Target, a DUF1851 domain-containing protein from Pseudomonas: MLHVFFKYVVEKHGTPDKSTPLNSHELQNIRQVFPENLVGFYQEYGRCVLRQGRLQMCHPMDLQKILKLVLKSDSDISHENSYAFAYFSFGDIYFYNNRYGCGSIELLTGKIFNNDLTSSAETSPLIGHTVFMPFSLSDESLDLTDHLGKALFKKATNKYGELNIGECFGFVPALGLGGEIRY

Starting binder, a nanobody: QVQLQESGGGLVQAGGSLRLSCAVSGSTISNYLMGWYRQAPGKQREFVASIFPGGGTDYRDSVKGRFTISRDNAKNTVYLQMNSLKPEDTAVYYCNAFDLDPRRGAGAYFYWGQGTQVTVSS

Computed backbone of the complex, before any changes:
């Protein structure tokens, strides 16, 4: 069952534009590593494209190789305890760590951002609520701008068409996603 | 800079009521997940209630039906109405603001108030 905030997200932004159910093994993986509120979203929609391609849900194994490479040297965040669940149309990856909550990787810059809630508590809903963050972002926040400040998402979509599951735009390495790079 | 200031705590008899307020400055709260947490001496901070953009709420089971979280976006303030108070509700109550659109804000996603003491006597 969808969490009340995900119902709000769907009401505000619509249901996913495209979706593919997870198989039973993939769902078992999800239940082991994500908070219950996020599991409910996966159970309903699986891998999916949201907001005309601005955001996609993925299975953590889709991006595990990339997470391993980027988090390799981080002293506080381990790729073995970090699980990707979403990515931005231009390749930023959103991941969940049960100690630090949701973080993100800006692949264009190599920057890692995390919520740093210090310690995880099994009953702390704040850590589990951090997974809502990418779903609440404005269209402006789920976009890039050129040198003149002009938004790139609509320009890319108009030029190349809507993204399919596993695809993203630009120079960002999306090889772990199995999709075609378009720019 | 986002700052949170709690008020409305105090001493109250069991069965009584209090209303906590959390005034937020430095940003508007409309896209924030706002929440109340509490910490009794010698215990870890625990969730009490939260209110999402769009008005959805979550509650700790032990307070459900007794406590009501609400917000007034125009006043940039979040409230916790606490009814039927019990001695086990005694704690310092903290307001939390979680910025659900962090690309607008630099650096920090979470902000805590300094807390307000609630003491429920039997």
């Amino acid at each position: 069952m969808l969490h009340v905030f995900f119902k709000y997200v769907v009401e505000k932004h619509g249901t996913p534009d495209k979706s593919t159910p997870l198989n039973s093994h993939e769902l078992q993986n999800i239940r082991q590593v994500f908070p219950e509120n996020l599991v409910g979203f996966y159970q309903e929609y699986g891998r999916c494209v949201l907001r005309q391609g601005r955001l996609q849900m993925c299975h953590p194994m889709d991006l595990q190789k990339i997470l391993k490479l980027v988090l390799k040297s981080d002293s506080d965040i381990s790729h073995e305890n970090s699980y990707a669940f979403a990515y931005f149309s231009f390749g930023d990856i959103y991941f969940y760590n049960n100690r630090y909550g949701c973080g993100s990787i800006e692949l264009l810059t190599g920057k890692i951002f995390n919520n740093d809630l210090t310690s995880s508590a099994e009953t702390s809903p704040l850590i589990g609520h951090t997974v809502f963050m990418p779903f609440s972002l404005s269209d402006e926040s789920l976009d890039l701008t050129d040198h003149l400040g002009k938004a790139l998402f609509k320009k890319a979509t108009n030029k190349y068409g809507e993204l399919n599951i596993g695809e993203c735009f630009g120079f960002v390495p999306a090889l772990g996603l199995g999709g075609e790079i378009r720019y | 800079q986002v700052q949170l200031q709690e008020s409305g705590g105090g001493l109250v008899q069991a069965g009584g009521s209090l209303r906590l307020s959390c005034a937020v400055s430095g940003s508007t709260i409309s896209n924030y997940l706002m929440g109340w947490y509490r910490q009794a001496p010698g215990k870890q901070r625990e969730f009490v209630a939260s209110i999402f953009p769009g008005g959805g709420t979550d509650y700790r089971d032990s307070v459900k039906g007794r406590f009501t979280i609400s917000r007034d976006n125009a006043k940039n303030t979040v409230y916790l109405q606490m009814n039927s108070l019990k001695p086990e509700d005694t704690a310092v109550y903290y307001c939390n603001a979680f910025d659900l659109d962090p690309r607008r804000g630099a650096g920090a996603y979470f902000y805590w108030g300094q807390g307000t003491q609630v003491t429920v006597s039997s």

The site is largely helical. With each chain numbered sequentially, not by an antibody scheme, the binder's CDR2 starts against target H3, F5 and Y8, CDR1 meets target H129, and CDR3 reaches from target L126 across M133 to D92. All structures and outcomes here are computed, and none comes from an experiment.

Is L100Y+R103F bad news for predicted binding? In CDR3, L100 touches target F5 and makes a backbone hydrogen bond to S136, while R103 salt-bridges target D92.

Result: Yes, predicted binding suffers badly, and no reliable pose emerges. Crowding at 100 or the lost charge at 103 could be responsible.

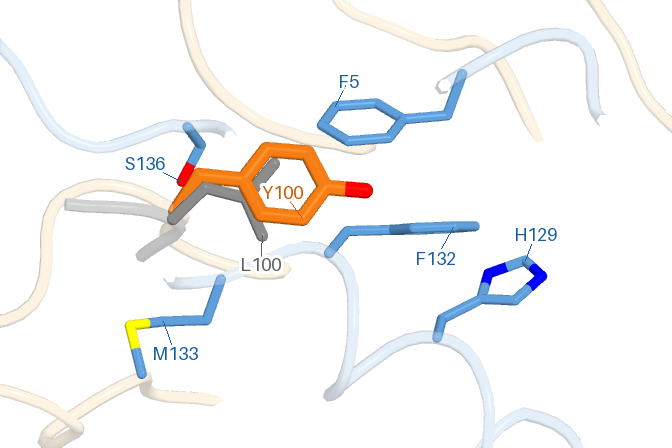
L100Y near target F5, F132 and S136, with the old side chain gray, the new one orange and target residues blue. The close-ups each come from a single predicted structure, whose polar contacts are dashed; the text counts only contacts that most of the models share.

Is P53F+D101E predicted to bind better or worse than the starting design? P53 in CDR2 rests on target F5 and Y8; D101 in CDR3 touches target L137 and hydrogen-bonds to S141.

Result: Neither; the prediction is about the same. F53 keeps target Y8, and E101 only grazes the target. New contacts, including a salt bridge from binder R104 to target E106, may compensate.

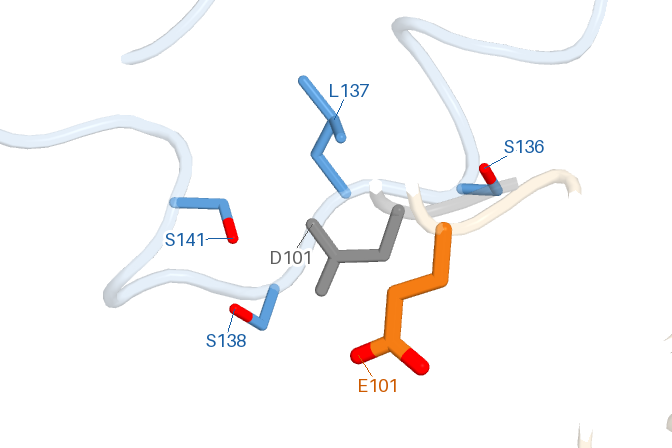
D101E beside target S136, L137, S138 and S141.

Is D101S+R103G expected to make the binder stick better? These swaps replace the CDR3 side chains that bond to target S141 and D92.

Result: Yes, predicted binding improves, making this the current lead. S101 lies against target S136 and L137, G103 makes little contact, and framework Q44 and R45 reach target A121 and E122. Binder R104 now pairs with target D92, so removing one arginine may make room for its neighbor.

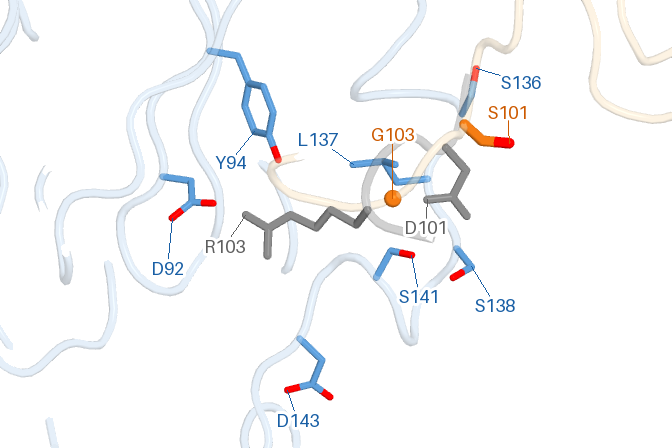
D101S+R103G with target D92, S136, L137 and S141.

Does G103L+F110I hurt modelled binding? In CDR3, G103 skims target L137 and S141, and F110 sits against target L117, T123 and L126.

Result: No, the predicted effect is neutral. L103 finds no lasting partner, while I110 keeps target L117 and L126, which may be enough hydrophobic contact.

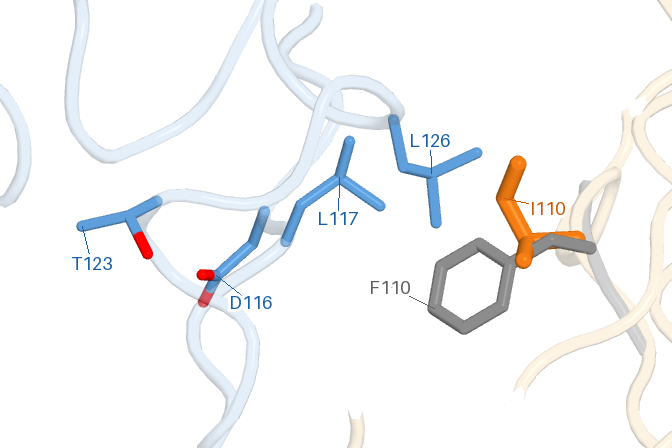
F110I among target L117, T123 and L126.

Would D58M+R104K be expected to bind better or worse than the current lead? D58 in CDR2 hydrogen-bonds to target H3. R104 in CDR3 salt-bridges target D92 and E106, touches F88 and bonds to the S141 backbone.

Result: Far worse, by prediction, with no dependable pose. Lysine keeps the charge but may not reproduce arginine's spread of hydrogen bonds, and methionine is a poor substitute for aspartate as an acceptor. Either could matter.

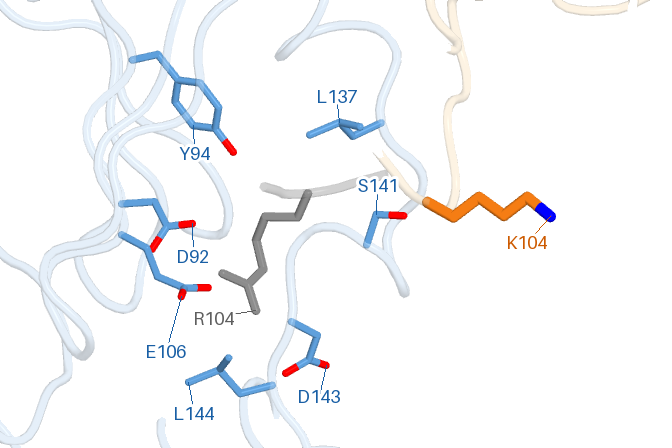
R104K laid onto the earlier pose, near target D92, E106 and S141.

Does F52Y+S101E tighten the binder's predicted hold? F52 in CDR2 contacts target H3, V4, F5 and F132; S101 contacts target S136 and L137.

Result: No, modelled binding stays roughly where it was. Both positions keep their partners, and Y52 adds a hydrogen bond to target H3, perhaps merely replacing one to water.

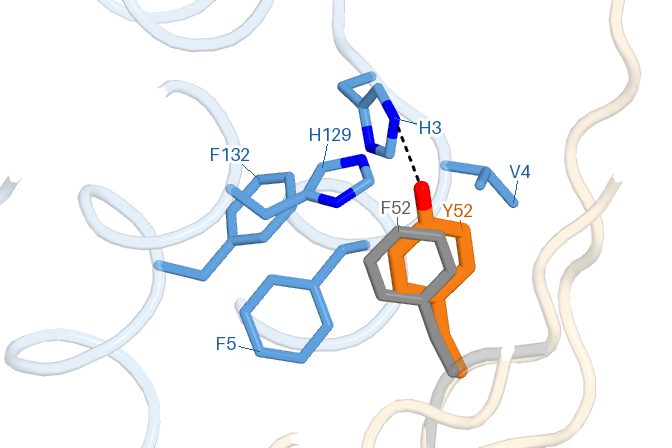
F52Y with target H3, V4, F5 and F132.

Is L33Y+R104G bad for computed binding? L33 in CDR1 leans on target H129, and R104 holds target D92 and E106.

Result: Yes, predicted binding falls sharply, and the binder cannot be placed with confidence. Glycine cannot form the salt bridges, a likely cause, though a bulky tyrosine at 33 may contribute.

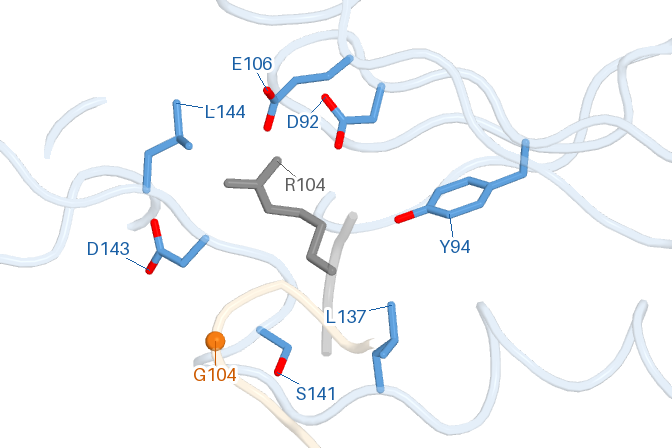
R104G laid onto the earlier pose, near target D92, E106 and S141.

How would P53A+G56D compare with the current lead? In CDR2, P53 touches target F5 and Y8, and G56 brushes target V4.

Result: It is predicted to bind far worse, and its pose is uncertain. Proline and glycine both shape turns, so the loop's geometry may be disturbed.

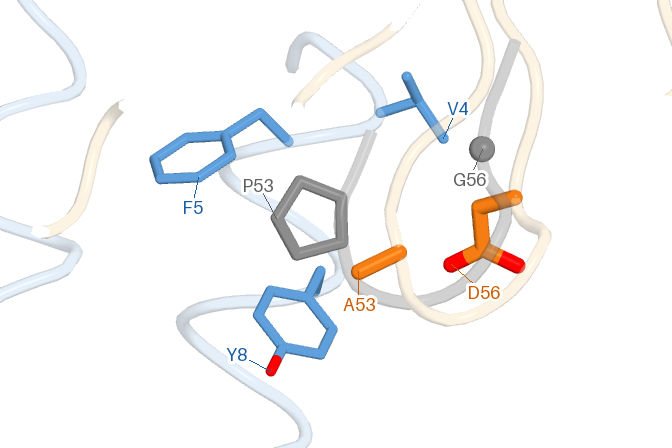
P53A+G56D beside target V4, F5 and Y8.

Is G103K+R104Y predicted to help the binder stick? G103 lies lightly against target L137 and S141, while R104 engages target D92 and E106.

Result: No, it makes predicted binding worse. Neither new residue keeps a steady contact, and binder A108 loses target N115. A positive charge one position earlier apparently cannot stand in for R104 here.

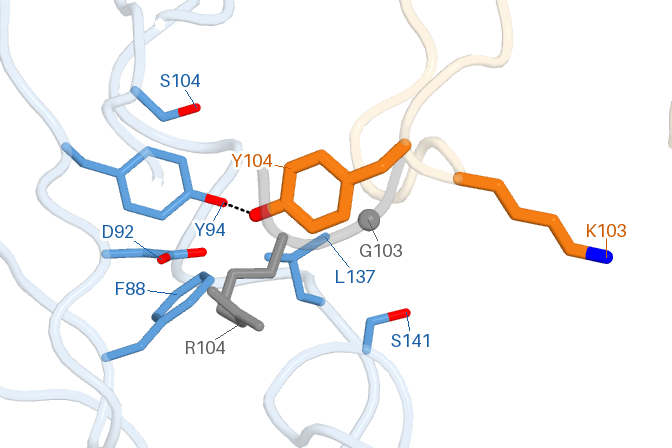
G103K+R104Y near target F88, D92 and S141, with the old binder laid onto the new pose.

Does G54A+R104M harm predicted binding? G54 in CDR2 just reaches target Y8; R104 touches target F88 besides making its salt bridges.

Result: Yes, computed binding drops steeply, leaving no trustworthy pose. Methionine offers length without charge, probably a poor match for the target's acids, although alanine could also strain CDR2.

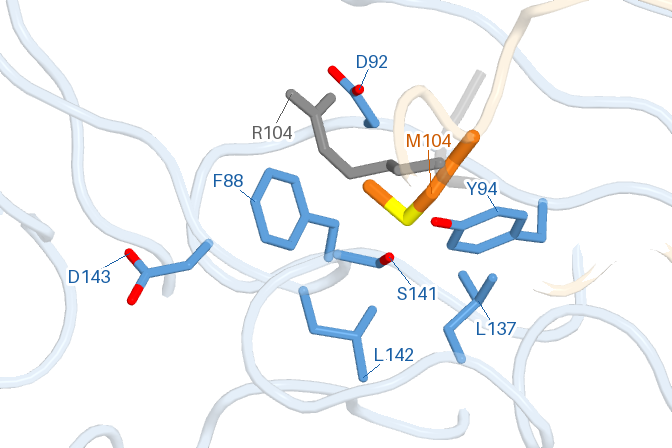
R104M with target F88, D92, Y94 and S141.

Is N96Y+F98L predicted to bind more or less strongly than the current lead? Early in CDR3, N96 meets target L126 and F98 meets target T130.

Result: Neither; expected binding is about the same. Y96 still touches target L126, and L98 shifts to target H129, suggesting some latitude along this helix.

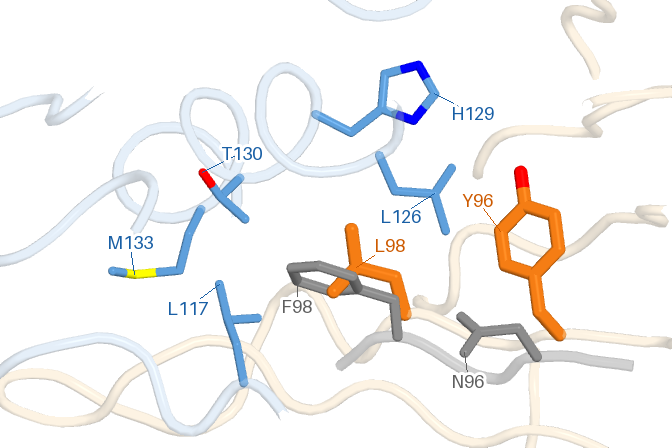
N96Y+F98L near target L126, H129 and T130.

Does G54Y+R104I improve modelled binding? G54 has only a glancing contact with target Y8, and R104 bonds to target D92, E106 and S141.

Result: No, predicted binding is much worse, with no settled pose. Isoleucine cannot supply those polar bonds, and tyrosine may not fit the CDR2 turn; the two effects cannot be separated.

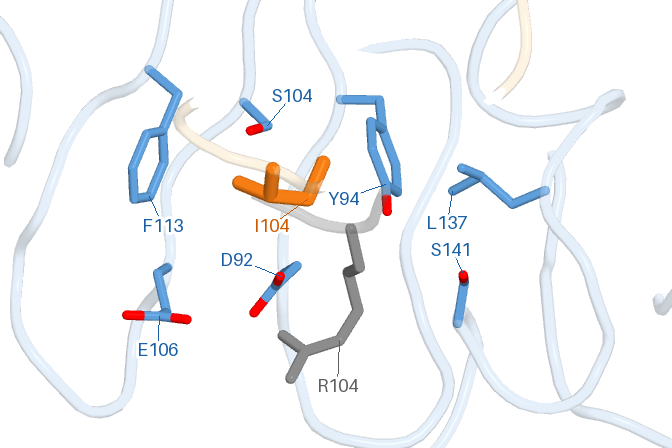
R104I laid onto the earlier pose, near target D92, Y94 and E106.

Is S50G+L100V bad news for predicted binding? S50 in CDR2 has no stable target contact, while L100 nestles against target F5 and F132.

Result: Yes, modelled binding suffers greatly. V100 touches target S136 instead, and binder A108 loses target N115 and M133. Valine may be too short to reach the aromatic rings, though glycine at 50 could also loosen the fold.

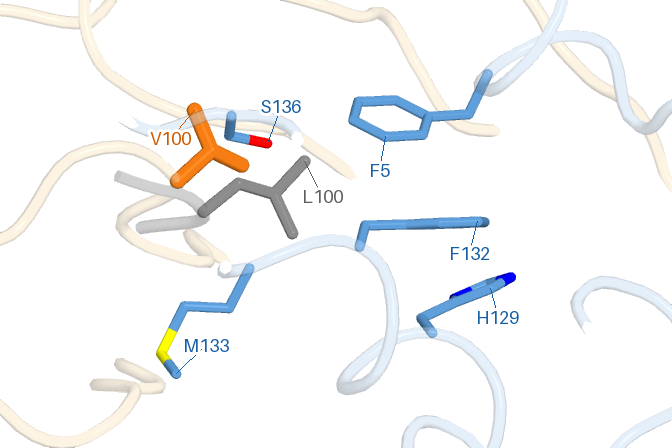
L100V with target F5, F132 and S136.

Would L33N+G103I be expected to bind better or worse than the current lead? L33 rests on target H129, and G103 grazes target L137 and S141.

Result: Neither; the prediction hardly moves. N33 hydrogen-bonds to target H129, plausibly an even trade for the lost packing, and I103 finds no steady partner.

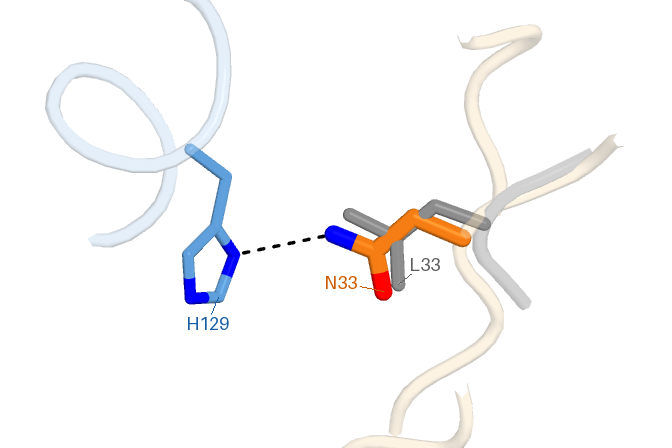
L33N beside target H129.

Is F52V+G105N expected to make the binder stick better? F52 covers target H3, V4, F5 and F132; G105 in CDR3 scarcely reaches target S104 and F113.

Result: Yes, predicted binding improves, and this becomes the current lead. V52 touches target V4, F5 and Y8. N105 hydrogen-bonds to target D92, S104 and E106 and lies against F113, while binder R104 trades its bridge to target E106 for a backbone bond to Y94. The added polar bonds may explain the gain, but neither swap is tested alone.

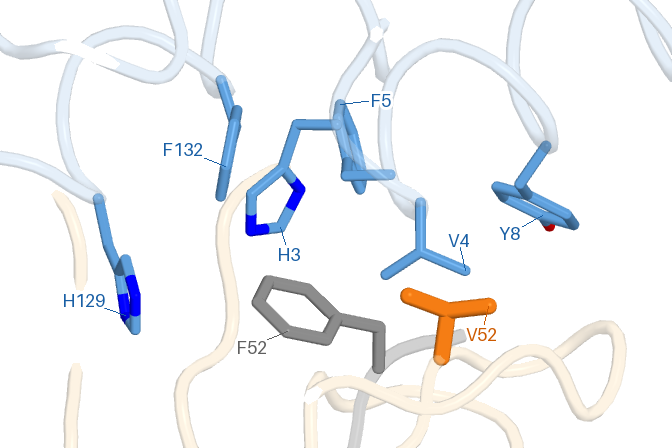
F52V among target V4, F5, Y8 and F132.

Does P53G+F110M weaken computed binding? P53 now touches target Y8, and F110 touches target L117 and L126.

Result: Yes, predicted binding suffers. G53 only brushes target Y8, M110 keeps just target L126, and binder R45 loses a backbone bond to target A121. More flexible residues may pack less well at these spots.

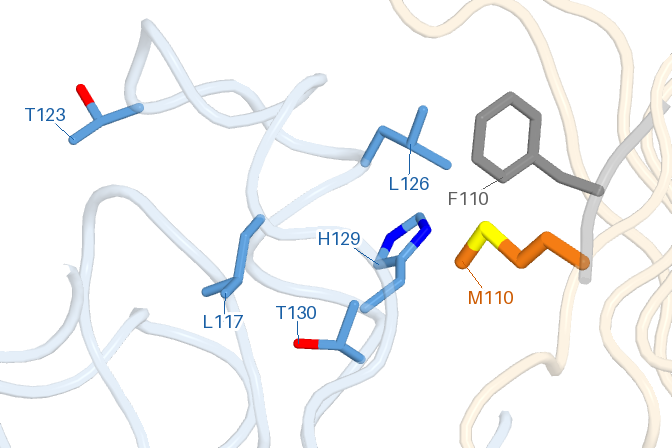
F110M near target L117, L126 and T130.

Is L33E+S101N predicted to bind better or worse than the current lead? L33 contacts target H129 and F132, and S101 now only skims target S136.

Result: Far better, by prediction, so both swaps are kept. E33 hydrogen-bonds to target H129 and touches F5. N101 bonds to target S138 and S141, and binder F98 gains target F5 and F132. Better-matched polar partners and added aromatic packing probably share the credit.

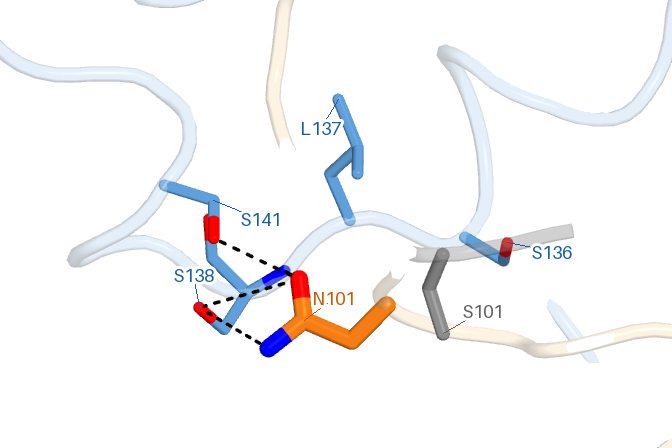
S101N with target S136, L137, S138 and S141.

The best design overall, predicted to bind far better than the start, carries L33E+F52V+D101N+R103G+G105N: QVQLQESGGGLVQAGGSLRLSCAVSGSTISNYEMGWYRQAPGKQREFVASIVPGGGTDYRDSVKGRFTISRDNAKNTVYLQMNSLKPEDTAVYYCNAFDLNPGRNAGAYFYWGQGTQVTVSS

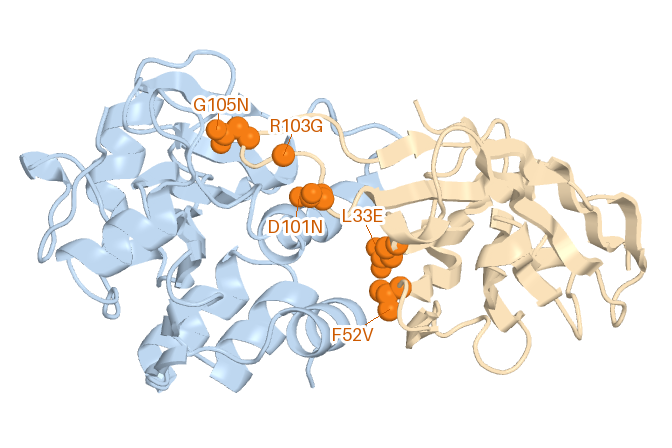
The whole final complex, target pale blue and binder pale orange, with side chains that differ from the start as orange spheres.

What does this target want from a binder? The predictions favor a hydrophobic center, with binder F98 and L100 around target F5, F110 on target L117 and L126, and V52 and P53 by target Y8. Around it they favor matched polar groups: E33 for target H129, D58 for target H3, N101 for target S138 and S141, and R104 with N105 around target D92.

They disfavor replacing binder R104, exchanging L100 for a shorter or bulkier side chain, and putting alanine or glycine at 53. Changes to the CDR2 glycines at 54 and 56 also appear only in poorer designs, and large side chains at 103 show no benefit over glycine. Because every swap comes paired with another, each of these preferences remains an inference.